Biochemist: A phenylalanine on the target meets two helices of the starting minibinder. The target is the BTB domain of Xenopus laevis inhibitor of Bruton tyrosine kinase.

Its sequence is: HDVTFQVGTKIFPAHKYILALRCDFFSKLFSSGEINSLDFPEVHQKGEDAAGCDLFVIEKIPPELFSHVLQFIYSDTCDMLL

The starting binder is: MSAAERELARRKKKKLPMLFMRSGYLINILKENPGDGAAKKELEEKLNKIEEAIAIPKKLMPNFSSAPGIMFRMLKKRYKELQ

Computed backbone of the complex, before any changes:
């Protein structure tokens, strides 16, 4: 993994390529350095973690919701059924 | 299912994560500020968009994962509890 999200007290390691490929928000977040965060202003980059992964803090959403969102992004069920 | 229909479903799927996260954020805002009419209007708009987006893949792909449905029902329950 090359990115880490902190949501509340929970840590979610992830892969920028997968997130950018499957999610418009993360595609913009990682591809140009511009944040298309008008609808989600509580995402903040906090440099890198100890392993050199980019670190983002996401505030004001339940960590359980974020966990389900990541599971949805990593599951490619809609595309695989075609 | 046509190529155009598959592409539409793919575009909707790519937008769902932001819709879910934004809705969760708005619910938290309304817990702290119950009288925020703009947040309430936006949340209702986002929930409608989520409902539309999950209906299309389910019809086109009968084996579509229920994870988006579970997240949608969770968001609606939390919103109902605020009212």
């Amino acid at each position: 993994h090359d990115v880490t999200f902190q949501v509340g007290t929970k840590i979610f390691p992830a892969h920028k390529y997968i997130l950018a490929l499957r999610c418009d928000f993360f595609s913009k977040l990682f591809s140009s350095g511009e944040i298309n965060s008008l609808d989600f202003p509580e995402v903040h980059q906090k440099g890198e973690d100890a392993a050199g992964c980019d670190l983002f803090v996401i505030e004001k959403i339940p960590p359980e919701l974020f966990s389900h969102v990541l599971q949805f992004i990593y599951s490619d069920t809609c595309d695989m059924l075609l | 299912m046509s190529a155009a229909e598959r592409e539409l479903a793919r575009r909707k799927k790519k937008k769902l994560p932001m819709l879910f996260m934004r809705s969760g954020y708005l619910i938290n805002i309304l817990k702290e500020n119950p009288g925020d009419g703009a947040a309430k209007k936006e949340l209702e708009e986002k929930l409608n968009k989520i409902e539309e987006a999950i209906a299309i893949p389910k019809k086109l792909m009968p084996n579509f994962s229920s994870a988006p449905g579970i997240m949608f029902r969770m968001l609606k329950k939390r919103y109902k509890e605020l009212q």

Structural biologist: That residue is target Phe72. Every structure and outcome here is computed, not measured.

Biochemist: Binder Lys14 touches target Arg22 and makes a backbone hydrogen bond with Asp24. Binder Met21 lies among target Phe26, Phe40, Ile61, Phe66 and Val69. Would Lys14 to Gln with Met21 to Trp tighten or loosen the grip?

Structural biologist: Loosen it, the predictions say. Trp21 reaches further target residues, including Phe25 and Glu42, but Gln14 has no stable contact. The lost backbone bond may outweigh anything the larger ring adds.

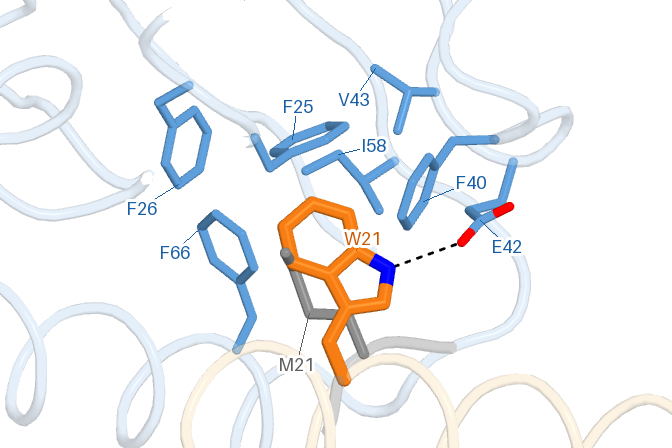
Met21 to Trp near target Phe25, Phe26 and Phe66, with the old side chain gray, the new one orange and target residues blue. Throughout, dashed lines are the polar contacts of just the one model drawn; only those that persist from model to model count as bonds in the text.

Biochemist: Binder Arg22 hydrogen-bonds to the backbone of target Asp39. If I introduce Arg22 to His, Lys14 to Tyr and Met21 to Ile, does binding go down?

Structural biologist: Yes, predicted binding drops sharply. No reliable pose emerges, so I can't separate the mutations' effects.

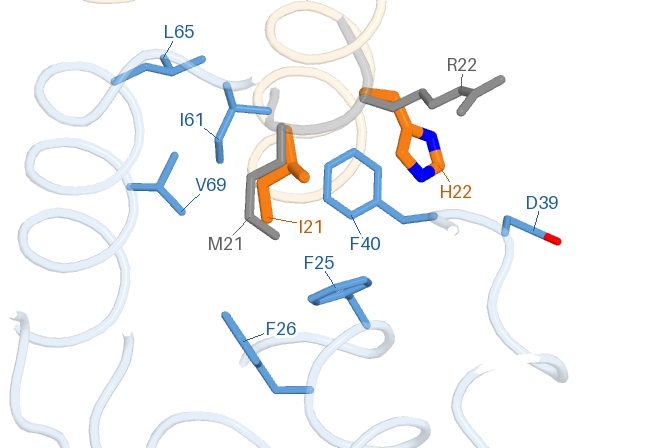
Met21 to Ile and Arg22 to His, with target Phe26, Asp39 and Phe40.

Biochemist: Binder Phe20 grazes target Leu65 and Val69, and Ala67 has no steady partner. Evaluate Phe20 to Leu, Arg22 to Lys and Ala67 to Leu.

Structural biologist: Predicted affinity increases, making this the running best. Leu20 and Lys22 only brush the target, but Leu67 packs against target Gln71 and Phe72, and binder Phe64 and Ser65 also meet that ring. Burying more of it may explain the gain.

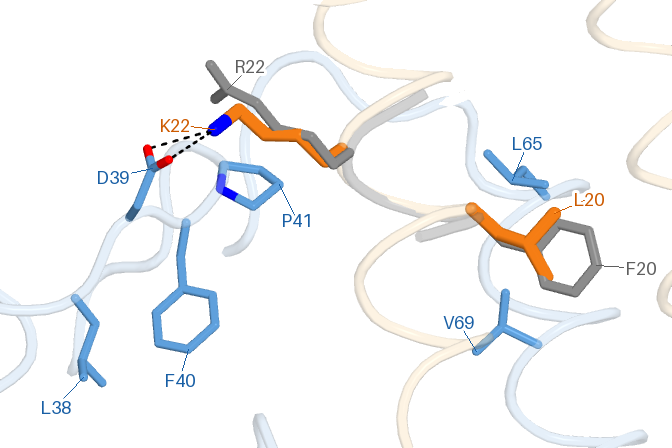
Arg22 to Lys and Phe20 to Leu, with target Asp39, Pro41, Leu65 and Val69.

Biochemist: Binder Asn28 hydrogen-bonds to the backbone of target Lys60. Would Asn28 to Leu, Lys14 to Leu and Lys22 to Arg strengthen or weaken the hold?

Structural biologist: Weaken it greatly, in the model. Leu14 keeps its backbone bond and Arg22 touches target Phe40. Leu28 still meets Lys60, but its side chain cannot hydrogen-bond, which may contribute.

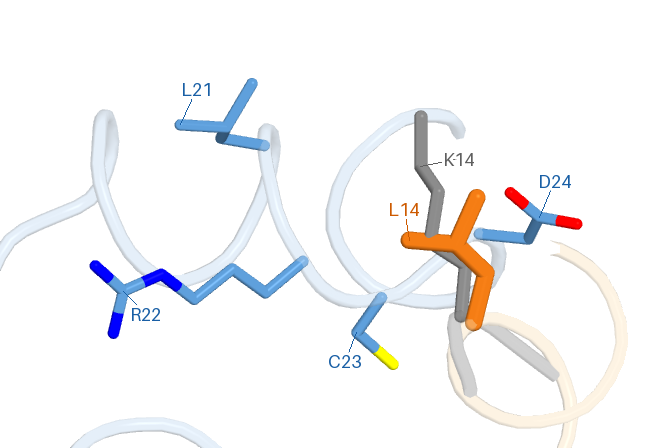
Lys14 to Leu beside target Arg22 and Asp24.

Biochemist: Binder Met1 skims target Leu82, Pro17 sits against Cys23, Phe72 and Ile73, and Met71 against Leu65, His68 and Val69. With Met1 to Leu, Pro17 to Ile and Met71 to Asn, does binding fall?

Structural biologist: Yes, it is predicted to fall. Ile17 keeps the same partners, while Asn71 hydrogen-bonds to target His68 but leaves Val69. The pose shifts and binder Lys14 loses its backbone bond. A short polar amide probably suits this greasy patch poorly.

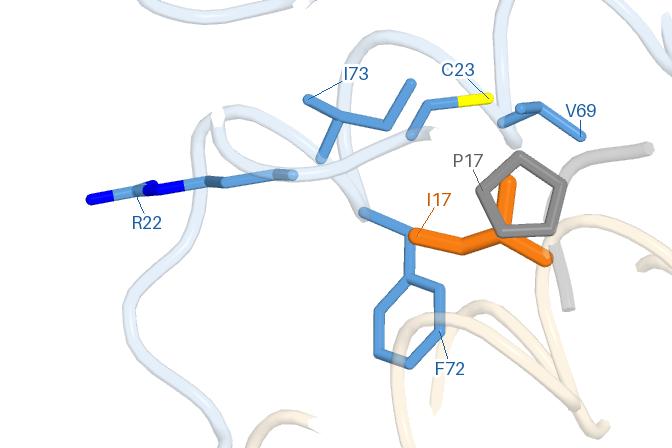
Pro17 to Ile among target Cys23, Phe72 and Ile73.

Biochemist: Binder Asn63 has no regular partner, and Leu67 covers target Gln71 and Phe72. Assess Asn63 to Trp with Leu67 to Ser.

Structural biologist: Computed affinity decreases. Trp63 reaches target Leu82 and Ser67 still touches Phe72, but binder Phe64 and Ser65 leave the ring. Serine may be too small to hold that cluster together.

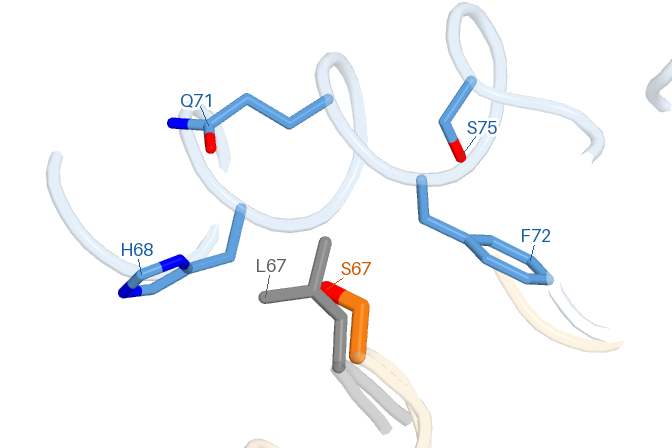
Leu67 to Ser near target Gln71 and Phe72.

Biochemist: Binder Leu16 and Phe64 touch target Phe72, and Tyr25 lies against Glu42 and Lys60. Do Leu16 to Tyr, Tyr25 to Leu and Phe64 to Lys tighten or loosen things?

Structural biologist: The modelled grip is much looser. Tyr16 stays on the ring and Leu25 gains neighbors, but Lys64 disengages, and binder Glu32 loses its salt bridge to target Lys60. Uncovering part of Phe72 is one plausible cost.

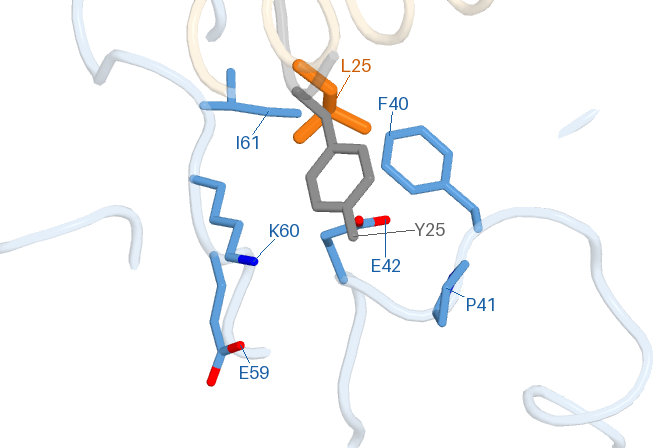
Tyr25 to Leu near target Phe40, Glu42, Lys60 and Ile61.

Biochemist: Binder Ser65 also touches target Phe72. If I make Ser65 to Arg, Leu16 to His and Asn28 to Gly, does binding go down?

Structural biologist: Yes, steeply by prediction, and the pose is uncertain. Glycine can destabilize a helix and arginine might crowd the ring, but I have no contacts to judge by.

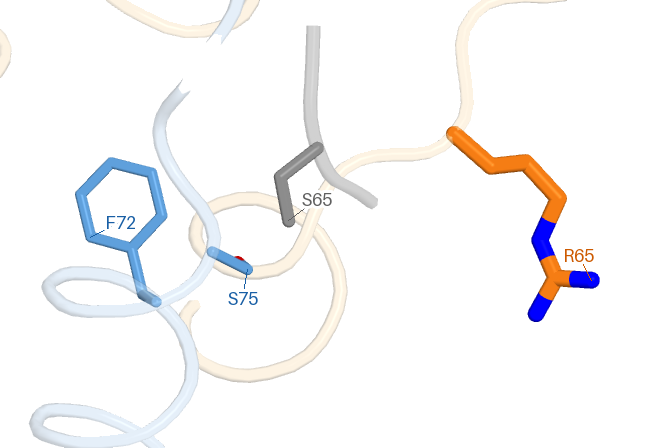
Ser65 to Arg, laid onto the earlier pose, with target Phe72 and Ser75.

Biochemist: Binder Gly24 lies just within reach of target Lys60, Pro62 and Leu65. Evaluate Gly24 to Trp, Lys14 to Asp and Lys22 to Arg.

Structural biologist: Expected affinity decreases. Trp24 packs against target Ile61, Pro62 and Leu65, but binder Met21 loses Phe26. Asp14 keeps its backbone bond but leaves target Arg22. The bulky ring may prop the helix away, or acid may sit badly beside target Asp24.

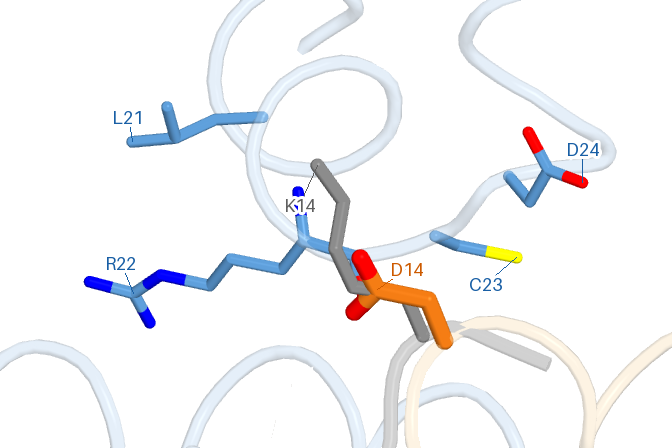
Lys14 to Asp beside target Arg22 and Asp24.

Biochemist: Binder Met21 now touches target Phe25, Phe26, Phe66 and Val69. Would Met21 to Gln, Met1 to Ala and Leu67 to Ile firm up or relax the grip?

Structural biologist: Relax it drastically, by prediction, leaving no trustworthy pose. Burying a polar amide among phenylalanines is my main suspect.

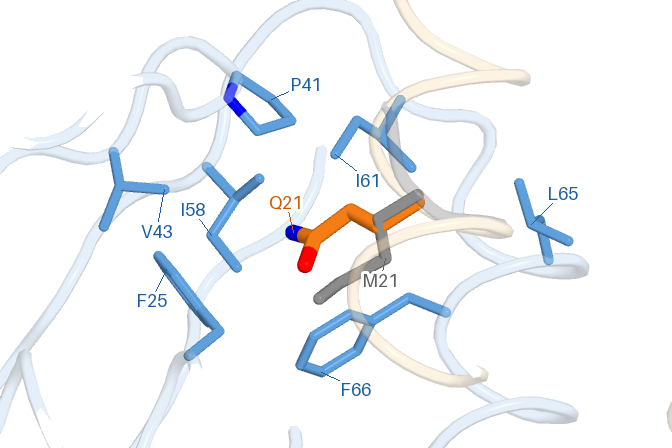
Met21 to Gln, laid onto the earlier pose, near target Phe25, Ile61 and Phe66.

Biochemist: Binder Arg78 grazes target Pro62, and Lys22 grazes Asp39 and Pro41. With Pro17 to Leu, Lys22 to Asn and Arg78 to Phe, does binding drop?

Structural biologist: Yes, the computed drop is large. The binder docks differently, with Leu17 on target Phe40, Phe78 on Met80 and Asn22 unengaged. Both designs replacing Pro17 move, so its compact ring may help set the pose.

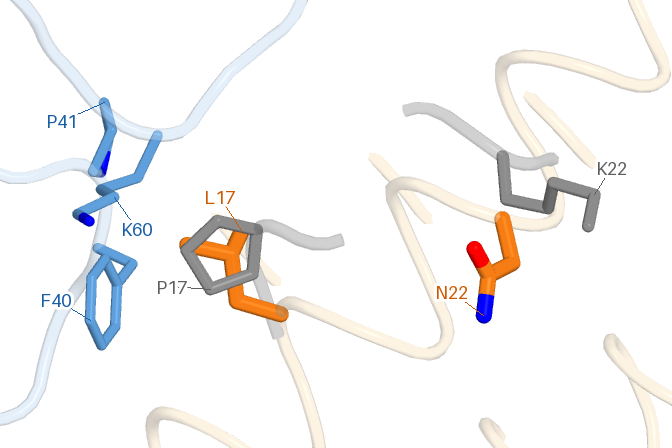
Pro17 to Leu and Lys22 to Asn, with the old binder laid onto the new pose, near target Phe40, Pro41 and Lys60.

Biochemist: Binder Lys15 forms a salt bridge with target Asp24, while Tyr79 has no steady contact. Assess Lys14 to Gly, Lys15 to Asn and Tyr79 to Phe.

Structural biologist: Predicted affinity decreases greatly. Gly14 hardly reaches the target, and Asn15 and Phe79 stay clear. Both the backbone bond and the salt bridge to Asp24 disappear, the likely cause.

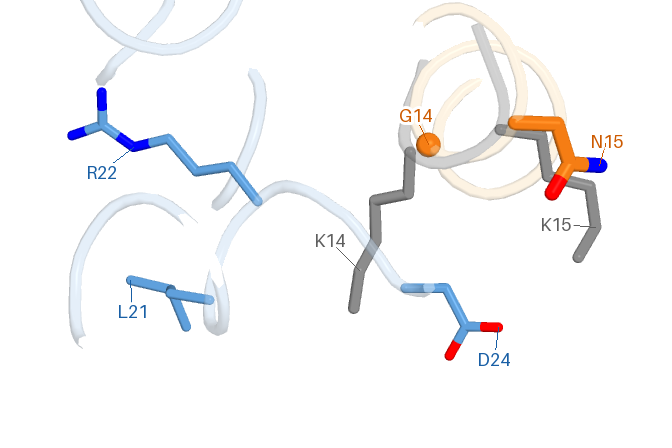
Lys14 to Gly and Lys15 to Asn beside target Arg22 and Asp24.

Biochemist: Binder Tyr25, Asn28 and Glu32 all contact target Lys60. Would Tyr25 to Lys, Asn28 to Gln and Glu32 to Val tighten or loosen the hold?

Structural biologist: Loosen it badly, the model says. Lys25 pairs with target Glu42, but Gln28 lacks the backbone bond and Val32 loses the salt bridge. Swapping an acid for a valine and adding a positive charge probably makes a poor neighborhood for Lys60.

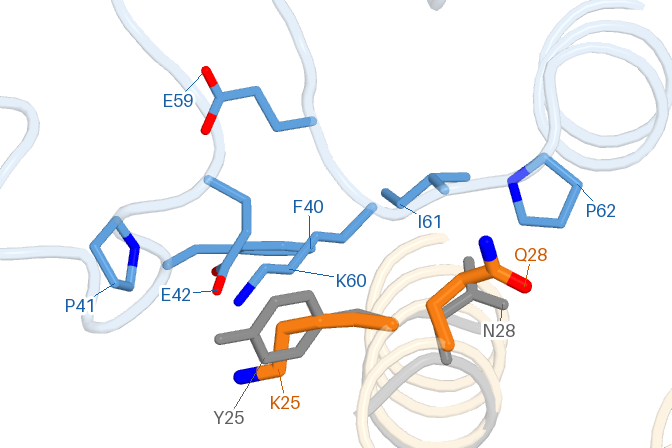
Tyr25 to Lys and Asn28 to Gln near target Glu42, Lys60 and Pro62.

Biochemist: Binder Glu45, Pro57 and Ile70 have no stable target contacts. If I introduce Glu45 to Lys, Pro57 to Leu and Ile70 to Leu, does binding go down?

Structural biologist: No, predicted binding goes up, and this becomes the running best. Of these, only Leu70 touches the target, at His68. That packing may help, as might removing a proline from the binder's second helix.

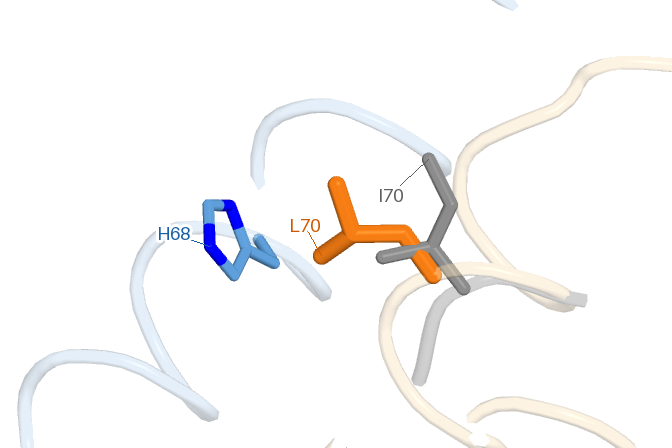
Ile70 to Leu beside target His68.

Biochemist: Binder Lys22 now bonds to target Asp39 and Glu42, Arg10 skims Asp79, and Leu16 touches Phe72. Evaluate Arg10 to Tyr, Leu16 to Tyr and Lys22 to Pro.

Structural biologist: Modelled affinity decreases severely, with no dependable pose. Proline cannot make lysine's polar bonds and may kink the helix.

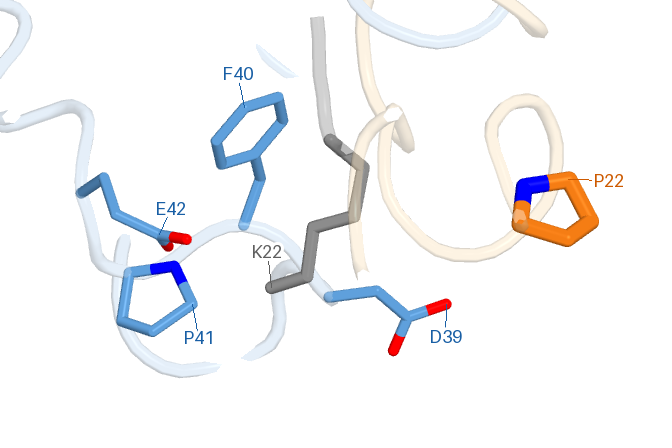
Lys22 to Pro, laid onto the earlier pose, near target Asp39, Phe40 and Glu42.

Biochemist: Binder Lys15 pairs with target Asp24, Arg78 now pairs with Glu64, and Ile29 brushes Lys60. Would Lys15 to His, Ile29 to Trp and Arg78 to Val strengthen or weaken the grip?

Structural biologist: Weaken it greatly, by prediction. The pose is unresolved, but removing positive partners for the target's acids is a plausible reason.

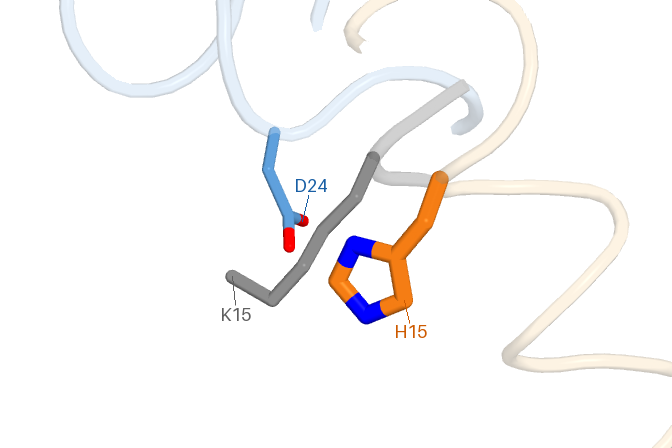
Lys15 to His beside target Asp24.

Biochemist: Binder Gly24 still barely reaches the target, and binder Leu82 has no steady contact. With Gly24 to Ala and Leu82 to Ile, does binding fall?

Structural biologist: No, it is predicted to rise, giving a new running best. Ala24 packs against target Ile61 while Ile82 stays clear. A methyl group probably fills a small gap and steadies the helix. Binder Asn28 loses its backbone bond, so that bond seems dispensable.

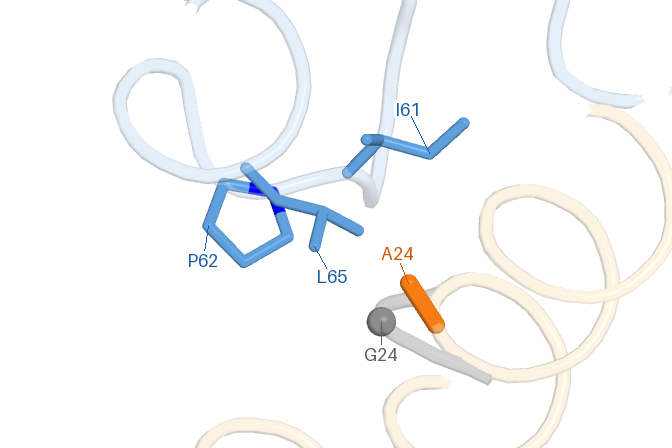
Gly24 to Ala near target Ile61, Pro62 and Leu65.

Biochemist: Binder Arg6 grazes target Asp79, Glu32 pairs with Lys60, and Arg78 rests on Pro62. Assess Arg6 to Phe, Glu32 to Phe and Arg78 to Lys.

Structural biologist: No discernible effect on predicted affinity, so the running best stands. Phe6 packs against target Met80 and Leu81, and Lys78 keeps Pro62. That new packing may offset the salt bridges lost from binder positions 13 and 32.

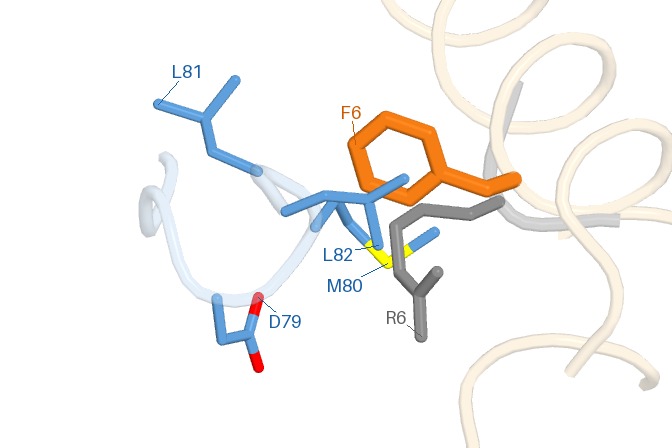
Arg6 to Phe near target Asp79, Met80 and Leu81.

Biochemist: Which design is best overall?

Structural biologist: The one carrying Phe20 to Leu, Arg22 to Lys, Gly24 to Ala, Glu45 to Lys, Pro57 to Leu, Ala67 to Leu, Ile70 to Leu and Leu82 to Ile. It is predicted to bind far better than the start, with a confidently modelled interface.

Its sequence is: MSAAERELARRKKKKLPMLLMKSAYLINILKENPGDGAAKKELEKKLNKIEEAIAILKKLMPNFSSLPGLMFRMLKKRYKEIQ

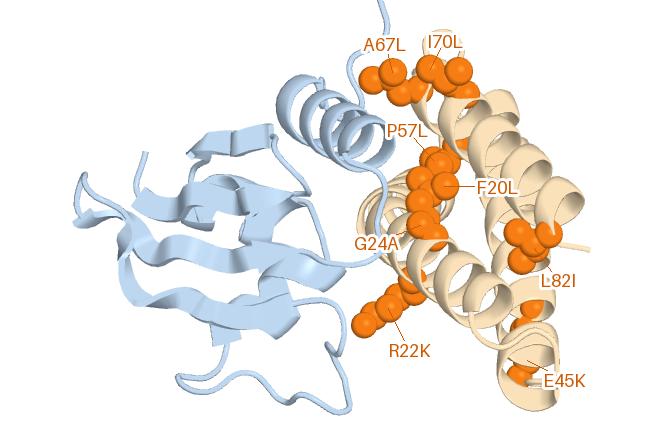
The final complex, with the target pale blue, the binder pale orange and side chains that differ from the start as orange spheres.

Biochemist: So what does this target want?

Structural biologist: The mutations came in groups, so individual preferences are inferences. The predictions favor a nonpolar center: flexible Met21 in the target's phenylalanine-rich pocket, small Ala24 against target Ile61, and binder Pro17, Phe64, Leu67 and Pro68 around target Phe72. Binder Leu70, Met71 and Met74 cover target His68 and its neighbors.

At the rim, they favor binder lysines at 13 and 22 facing target acids, and Lys14 and Lys15 kept near target Asp24, with the backbone bond intact. Binder Tyr25, Asn28 and Glu32 line target Lys60, though Glu32 may be replaceable.

They disfavor designs with polar residues at binder 21, 64, 67 or 71, tryptophan at 21 or 24, a replaced Pro17, or new glycines or prolines in the first helix.